# Designing a nanobody against a Fusobacterium histidine kinase

The target is a Fusobacterium histidine kinase, possibly a single domain of it: MMIGIFNKTEITVHLAQEYLDFPMVSRSLARRILSNIDKFKVVFLDFENIETIGQGFADEIFRVFKNKHPEISVIPLNTNEEIDFMIKRATNTKF

The starting nanobody, numbered sequentially along its chain: QVQLQESGGGLVQAGDSLRLSCAASGRLSNVYFMGWFRQAPGKEREFVAGIDLSTDITHYADFVKGRFTISRDNVKNTVYLQMNSLKPEDTAVYYCAAFDLLEPGSSSRSNPYWGQGTQVTVSS

This is the structural model for those sequences.
Amino acid sequence: MMIGIFNKTEITVHLAQEYLDFPMVSRSLARRILSNIDKFKVVFLDFENIETIGQGFADEIFRVFKNKHPEISVIPLNTNEEIDFMIKRATNTKF
Amino acid sequence: QVQLQESGGGLVQAGDSLRLSCAASGRLSNVYFMGWFRQAPGKEREFVAGIDLSTDITHYADFVKGRFTISRDNVKNTVYLQMNSLKPEDTAVYYCAAFDLLEPGSSSRSNPYWGQGTQVTVSS
């Protein structure tokens, strides 16, 4: 019996704690973060103590991943205005 | 810049149903996700259900197990939580949350925006 399957709807990723000392700038770090979350449906990404993110990082998470997995909602938490700007820019990018 | 008002809570018996409402007002154009969270005494606030406003895809925490349904009315800017087959362990304050992105240069920020909460009490 696969009891654990029913307990995997949402996850919170605390970025500063889980990726200590990693700058949030590259697509490769974004892909590393995303590699274990595609089995969840709601992902809360906690940006507490993250001051900035890179364009490639934001694009990989909020545009590329979203296009591949429209059924998964990635919800940024505790962002500042610079991070929000980068996210909004990435989500408004078209193919 | 988003105001949320919950209603519909109350005291009910196990097995009963309730419908919660969350009326949203203010600057809603950047709101991309709305949801319900709950907090029981001595516990942390936990996700219950959410709706992605760009896709209308709904999400539910594992403990919901098909008992709750989230929906929205875009004309009224209202999100609903239909709660069926209520159990004593569903007793909590239920909070509506709205998630938006700020414009560059904004001096005010709350994310998510929270309502004041509505009490749901389920007696055995």
């Amino acid at each position: 019996m696969m009891i654990g399957i029913f307990n995997k709807t949402e996850i919170t990723v605390h970025l500063a704690q889980e990726y200590l000392d990693f700058p949030m700038v590259s697509r490769s770090l974004a892909r590393r973060i995303l590699s274990n979350i595609d089995k969840f449906k709601v992902v809360f990404l906690d940006f507490e103590n993250i001051e900035t993110i890179g364009q490639g990082f934001a694009d990989e998470i909020f545009r590329v991943f979203k296009n591949k997995h429209p059924e998964i909602s990635v919800i940024p938490l505790n962002t500042n205005e610079e991070i929000d700007f980068m996210i909004k820019r990435a989500t408004n990018t078209k193919f | 810049q988003v105001q949320l008002q919950e209603s519909g809570g109350g005291l009910v018996q196990a097995g009963d149903s309730l419908r919660l409402s969350c009326a949203a007002s203010g600057r809603l154009s950047n709101v991309y996700f709305m949801g319900w969270f709950r907090q029981a005494p001595g516990k942390e606030r936990e996700f219950v259900a959410g709706i992605d406003l760009s896709t209308d895809i709904t999400h539910y925490a594992d403990f919901v197990k098909g008992r709750f349904t989230i929906s929205r009315d875009n004309v009224k800017n209202t999100v609903y939580l239909q709660m069926n087959s209520l159990k004593p362990e569903d007793t909590a304050v239920y909070y509506c949350a709205a998630f938006d992105l700020l414009e560059p240069g904004s001096s005010s920020r709350s994310n998510p925006y929270w309502g004041q909460g509505t009490q749901v009490t389920v007696s055995s």

All structures and effects on binding described here are computed predictions, not measurements.

## Round 1

What does Ser106→Phe do in the nanobody's CDR3, where the serine only grazes the target's Glu81? Computed binding stays about level. Phenylalanine also just brushes Glu81, apparently finding nothing to pack against, and the starting design remains the running best.

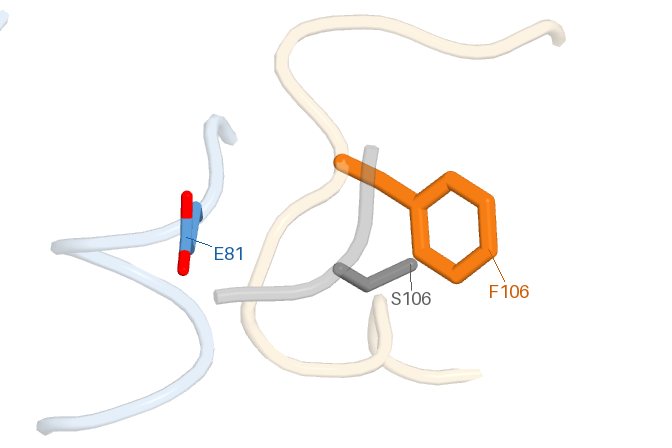
Ser106→Phe beside Glu81, with the old side chain gray, the new one orange and target residues blue. Throughout, dashed lines are the polar contacts of just the one model drawn; a bond that most other predictions lack is treated as absent in the text.

## Round 2

Leu101 in CDR3 rests on the target's helical Asp84, Ile87 and Lys88, while the Gly105 backbone hydrogen-bonds to its Glu81. How does Leu101→Trp + Gly105→Pro + Ser106→Phe fare? Computed binding drops sharply, and no reliable pose emerges. Since Phe106 was tolerated alone, suspicion falls on tryptophan's bulk or proline's restricted backbone.

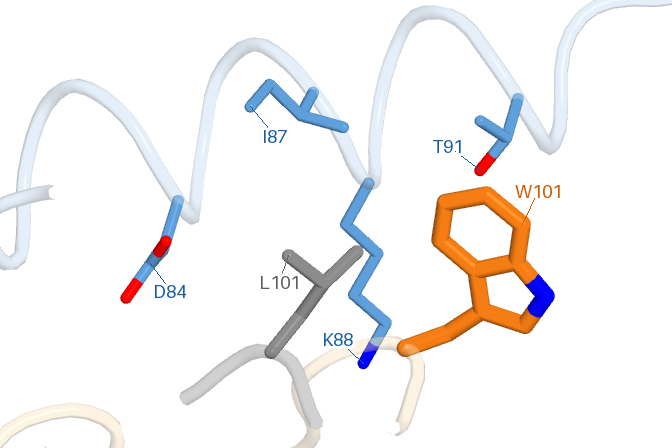
Leu101→Trp with the target's Asp84, Ile87, Lys88 and Thr91.

## Round 3

What about Phe33→Trp + Leu101→Glu + Gly105→Ser, which alters the same two CDR3 contacts and a CDR1 ring lying on the target's Ser73 and Ile75? The set is predicted to diminish binding greatly, leaving the pose uncertain. Glutamate may suit the target's Asp84 and Ile87 poorly, but no single change can be blamed.

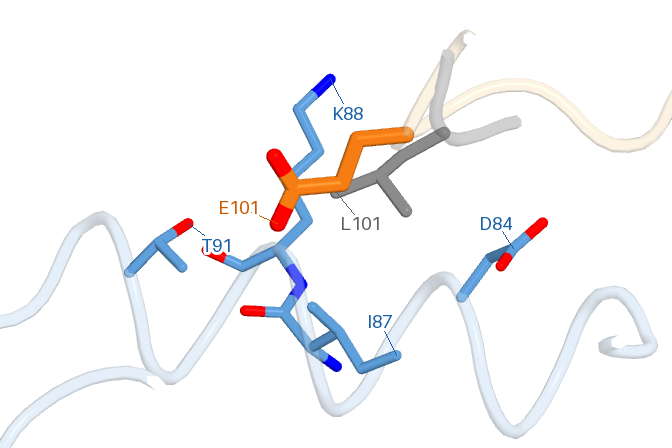
Leu101→Glu laid onto the earlier pose, with the target's Asp84, Ile87, Lys88 and Thr91.

## Round 4

Asp100 in CDR3 has no lasting contact with the target. Does Asp100→Asn matter? Computed binding goes up, making this the running best.

Asn100 makes no steady contact either, but the nanobody's Arg109 gains a salt bridge to the target's Glu51 and hydrogen bonds to its Phe47 and Ile50 backbones. The nanobody's own Phe47 loses its packing on target Phe44. Removing a negative charge may help CDR3 settle against this acidic region.

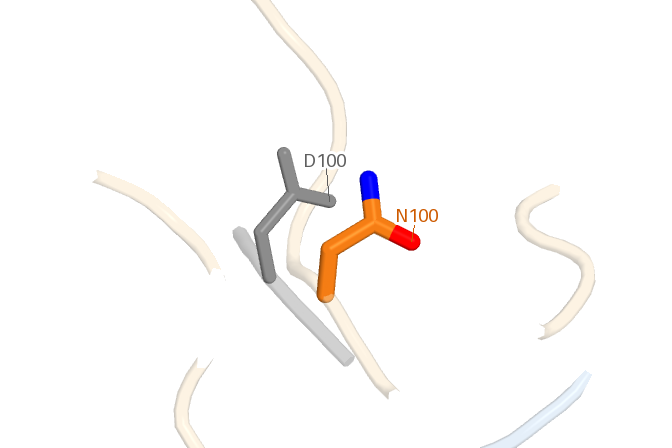
Asp100→Asn, with no target residue near enough to draw.

## Round 5

Leu101 now packs on the target's Asp84 and Lys88. What follows from Leu101→Phe? The change is predicted to boost binding and joins Asn100 in the running best. The ring keeps both contacts and also reaches Ile87, probably covering the helix's nonpolar surface more fully.

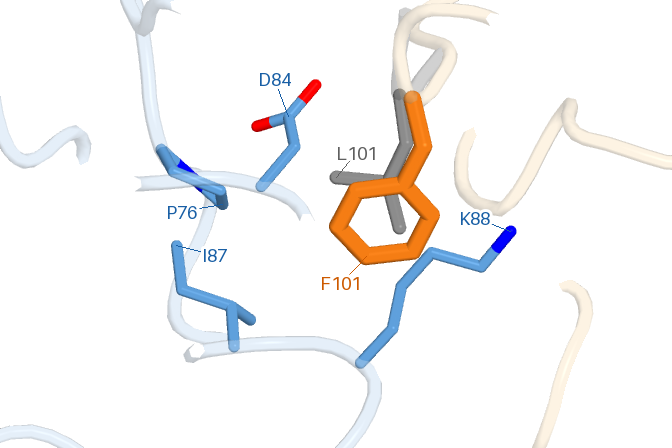
Leu101→Phe with the target's Pro76, Asp84, Ile87 and Lys88.

## Round 6

How does Ser54→Lys play out in CDR2, where the serine skims the target's Lys66? Computed binding goes down. Lys54 finds no steady partner, although the nanobody's Ile57 and His59 pick up packing on target Pro70 and Ile72, respectively. Repulsion from Lys66 is a plausible cause.

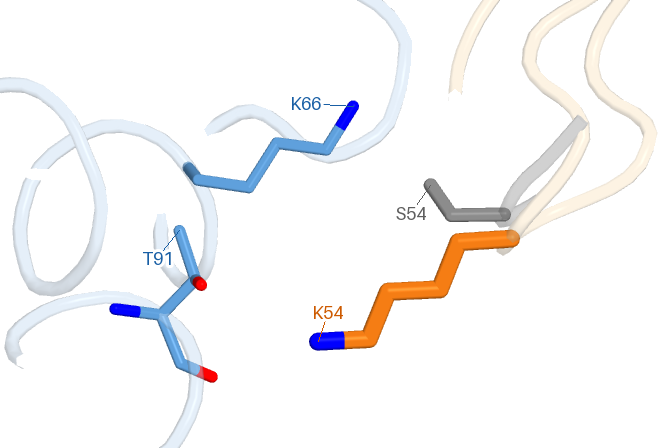
Ser54→Lys with the target's Lys66 and Thr91.

## Round 7

In CDR3, Phe99 lies on the target's Phe44, Ile75 and Leu77, Ser108 grazes its Thr79, and Ser110 hydrogen-bonds to its Asn78 and Thr79. What comes of Phe99→Tyr + Ser108→Pro + Ser110→Thr? Computed binding falls steeply.

Tyr99 keeps the packing, but Pro108 has no steady contact and Thr110 merely brushes Asn78. The nanobody's Leu102 and Arg109 lose contacts too. A disturbed loop seems likely, though the three changes cannot be separated.

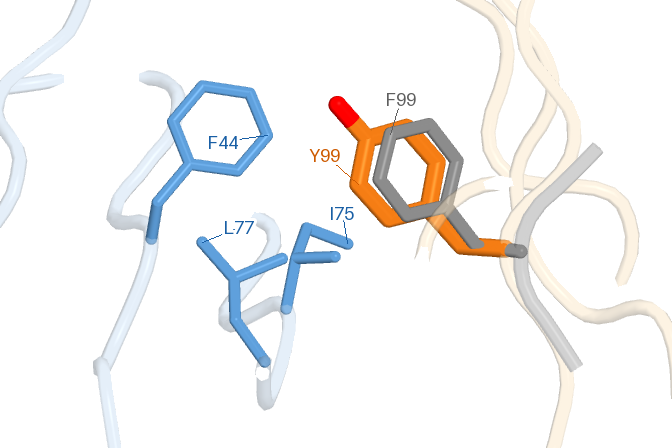
Phe99→Tyr with the target's Phe44, Ile75 and Leu77.

## Round 8

Asn100 has no steady partner, whereas Arg109 and Ser110 engage the target's loops around Glu51 and Thr79. Where does Asn100→Asp + Arg109→Tyr + Ser110→Asn lead? A large loss of binding is predicted. Tyr109 hydrogen-bonds to target Asp84 instead, Asp100 grazes that residue, and Asn110 holds nothing. Losing the polar network probably compounds the reversal of round 4.

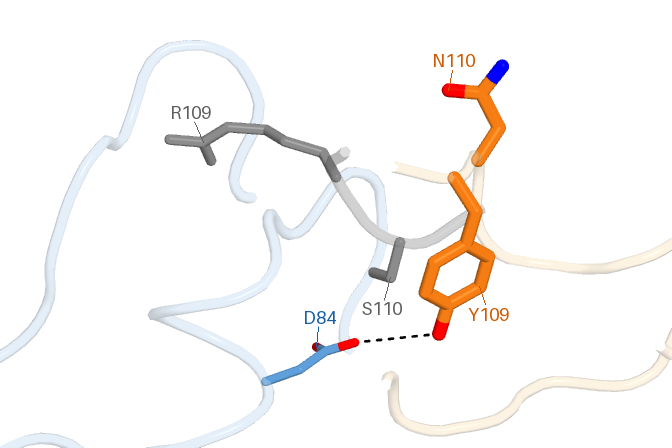
Arg109→Tyr + Ser110→Asn with target Asp84, the old binder laid onto the new pose.

## Round 9

What does Ser54→Val do at the light contact with target Lys66? Computed binding hardly moves, so the running best stands. Valine makes no lasting contact, and new packing between the nanobody's Ile57 and target Glu71 brings no evident benefit.

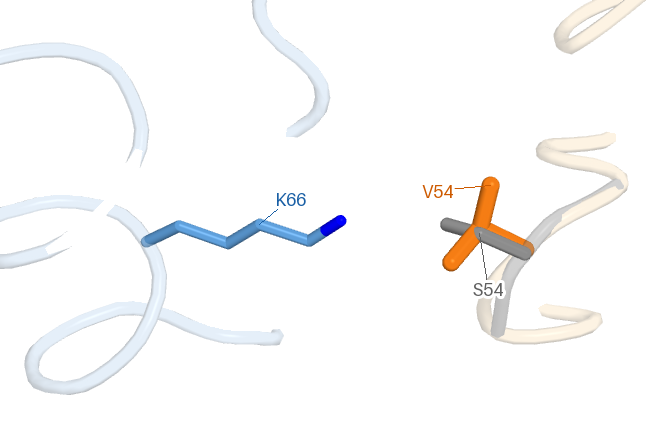
Ser54→Val beside the target's Lys66.

## Round 10

Ser110 hydrogen-bonds to the target's Asn78 and Thr79. What is the effect of Ser110→Arg? It is predicted to diminish binding.

Arg110 forms a salt bridge with Glu51 and holds Asn78, but gives up Thr79. Meanwhile, the nanobody's Arg109 loses its bonds to the target's Phe47 and Ile50 backbones. The two arginines may compete for one site, and extra packing on target Phe44 does not compensate.

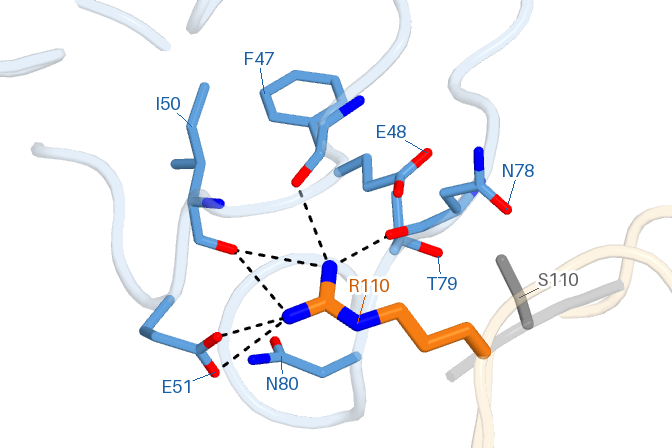
Ser110→Arg with the target's Glu51, Asn78, Thr79 and nearby loop residues.

## Round 11

Arg109 pairs with the target's Glu51, hydrogen-bonds to its Phe47, Ile50 and Asn78 backbones, and packs on Asn78 and Thr79. How does Arg109→Trp compare? Computed binding declines. Tryptophan lies on Asn78, Thr79 and Asn80 without the salt bridge or hydrogen bonds, suggesting that packing cannot replace arginine's charge and hydrogen-bond donors.

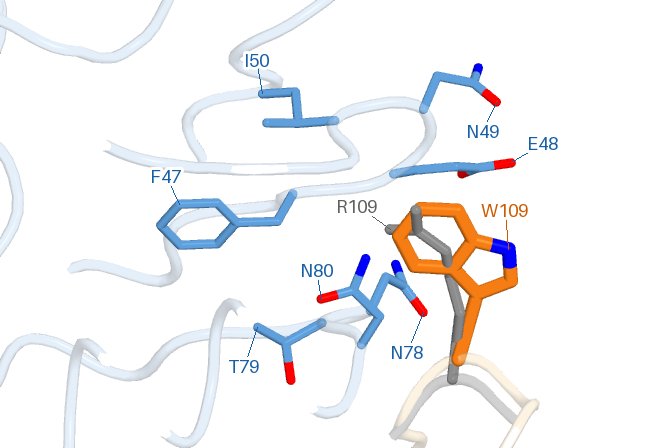
Arg109→Trp with the target's Phe47 to Ile50 and Asn78 to Asn80.

## Round 12

Ile57 in CDR2 grazes the target's Pro70 and Glu71, and Phe101 covers its helix. Leu102 packs on target Asn80 and Asp84, with a backbone hydrogen bond to the latter. What happens with Ile57→Leu + Phe101→Leu + Leu102→Arg? Computed binding goes down.

Leu57 packs on Glu71, and Leu101 keeps the helix contacts. Arg102 adds a salt bridge to Asp84 but leaves Asn80, while the nanobody's Gly105 loses its bond to Glu81. Undoing round 5 may account for part of the decline.

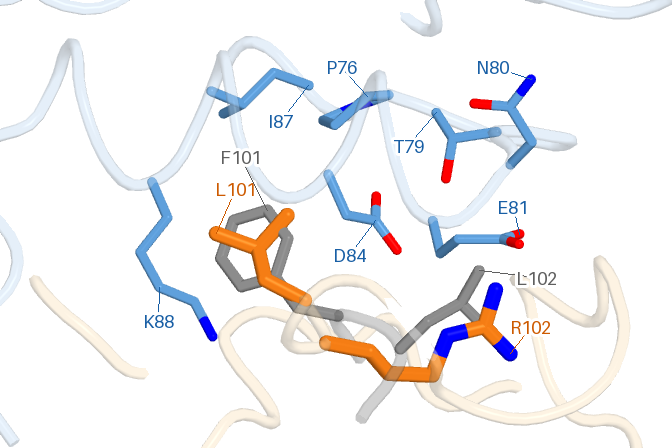
Phe101→Leu + Leu102→Arg with target residues including Asn80, Asp84, Ile87 and Lys88.

## Round 13

What does Ser54→Leu bring where serine skims target Lys66? Predicted binding is essentially unchanged, and serine stays. Like valine, leucine finds no steady contact, which suggests that lysine's problem was charge more than size.

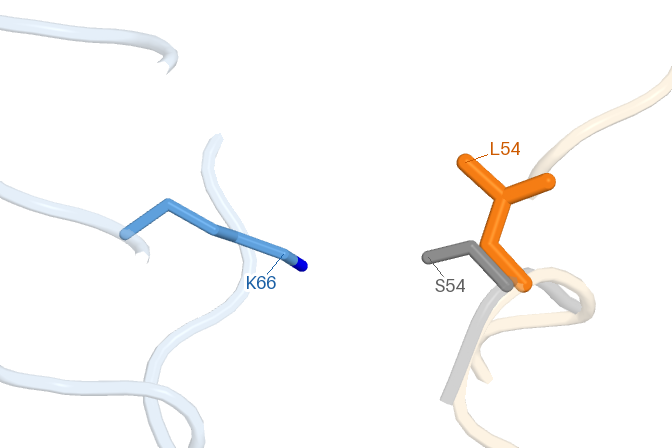
Ser54→Leu beside the target's Lys66.

## Round 14

How does Leu102→Pro affect a residue that packs on target Asn80 and Asp84 and bonds to Asp84 through its backbone? Computed binding plunges. Proline packs on Thr79, Asn80 and Asp84, but the hydrogen bond disappears. Its lack of a backbone NH is the likely reason, perhaps along with its rigidity.

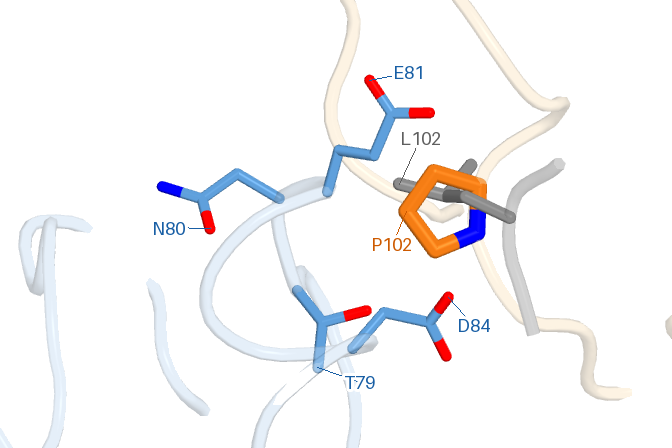
Leu102→Pro with the target's Thr79, Asn80, Glu81 and Asp84.

## Round 15

Ser106 still only grazes target Glu81. What does Ser106→Asp do? The change is predicted to diminish binding. Contact remains just as faint, but since uncharged phenylalanine was tolerated here, repulsion from Glu81 is a reasonable guess.

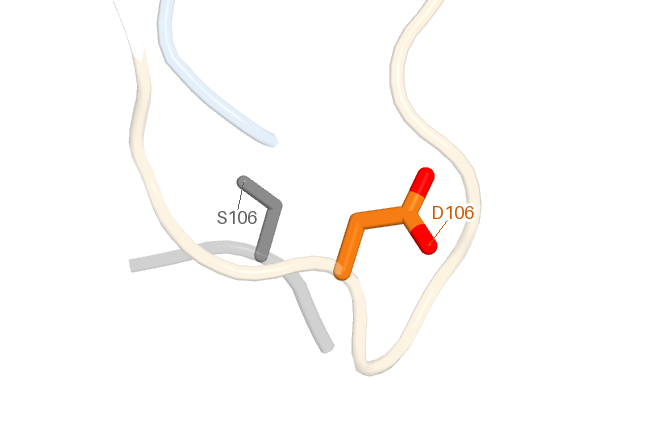
Ser106→Asp, with no target residue near enough to draw.

## Round 16

Tyr32 in CDR1 packs on the target's Ile75 and Pro76 and hydrogen-bonds to the Pro76 backbone. Thr55 in CDR2 brushes target Lys66 and Pro70, and Glu103 in CDR3 brushes Glu81. What results from Tyr32→Phe + Thr55→Val + Glu103→Asp? Computed binding rises, and all three enter the running best.

Phe32 keeps the packing without the hydrogen bond, Val55 packs on Lys66, and Asp103 still barely reaches Glu81. The nanobody's Phe33 slips off target Ser73. Better nonpolar contact may explain the gain, but no change earns the credit alone.

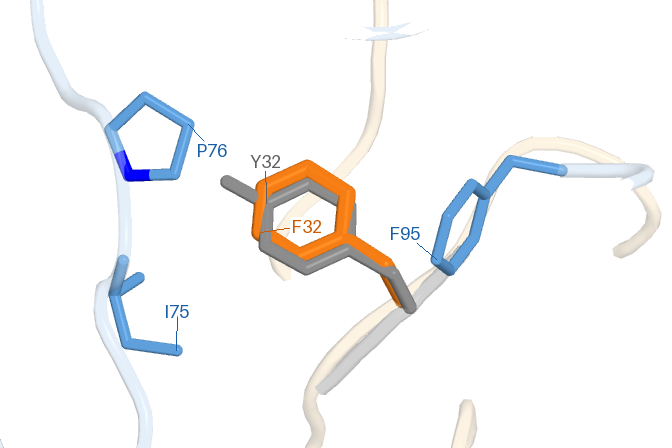
Tyr32→Phe with the target's Ile75, Pro76 and Phe95.

## Round 17

Phe33 rests on target Ile75, Leu102 holds Asn80 and Asp84, and Arg109 engages Glu51 and nearby backbone. How does Phe33→Trp + Leu102→Asp + Arg109→Leu turn out? Computed binding goes far down.

Trp33 stays on Ile75, but Asp102 hardly touches Asp84 and Leu109 has no steady partner. The nanobody's Phe99 loses target Phe44, and Ser110 loses bonds to Thr79. Charge repulsion and the missing arginine probably both contribute.

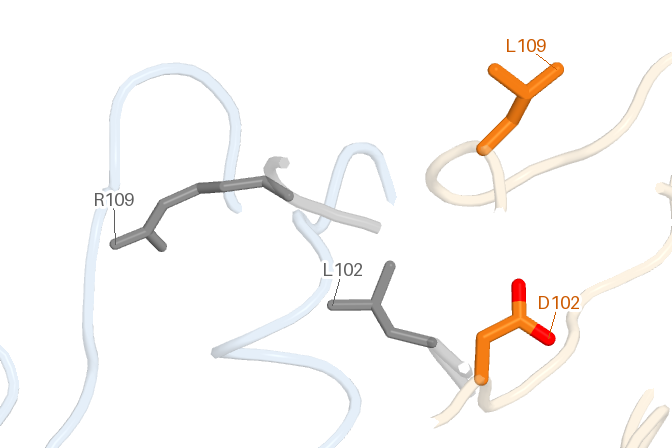
Arg109→Leu + Leu102→Asp, the old binder laid onto the new pose, with no target residue near enough to draw.

## Round 18

What does Phe101→Tyr do to the ring lying on the target's Asp84, Ile87 and Lys88? Computed binding holds steady, and phenylalanine stays. Tyrosine packs on the same residues, so its hydroxyl appears to add little.

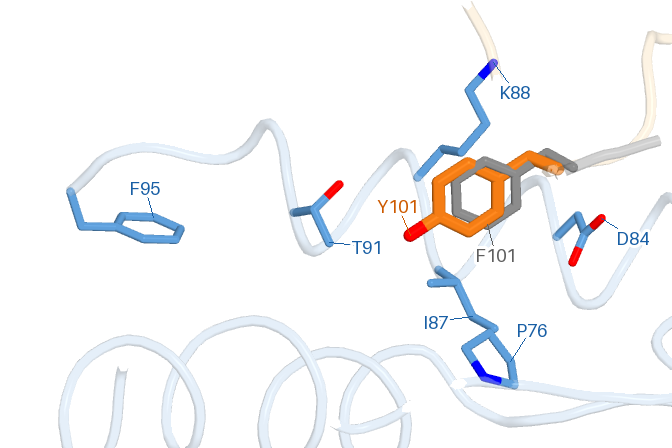
Phe101→Tyr with target residues including Asp84, Ile87 and Lys88.

## What the predictions favor

The best design comes from round 16 and carries Tyr32→Phe + Thr55→Val + Asp100→Asn + Leu101→Phe + Glu103→Asp. It has a confidently modelled interface and is predicted to bind far better than the start.

Its sequence: QVQLQESGGGLVQAGDSLRLSCAASGRLSNVFFMGWFRQAPGKEREFVAGIDLSVDITHYADFVKGRFTISRDNVKNTVYLQMNSLKPEDTAVYYCAAFNFLDPGSSSRSNPYWGQGTQVTVSS

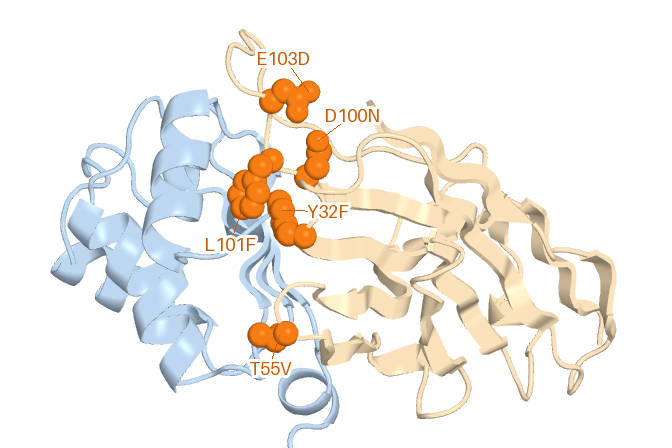
The final complex, with the target pale blue, the nanobody pale orange and the changed side chains as orange spheres.

The predictions favor nonpolar cover for the target's strands. Nanobody Phe32, Phe33, Phe37, Phe47 and Phe99 together cover target Val42, Phe44, Ile75, Pro76 and Leu77. Polar support comes from nanobody Asp52 and His59 around target Lys66 and Ser73, and from Tyr60 and Asp62 at Thr9, although these four were never varied.

In CDR3, the target's helix favors phenylalanine or tyrosine at nanobody position 101, and Leu102 with its backbone NH available to target Asp84. The target's loops favor Arg109 for Glu51 and the surrounding backbone, and a small Ser110 for Asn78 and Thr79.

The changes to avoid in the nanobody are proline at 102, replacement of Arg109 or Ser110, and like charges near the target's own: lysine at 54 and aspartate at 100 or 106. Extra nonpolar bulk at 54 or 106 brings no predicted gain.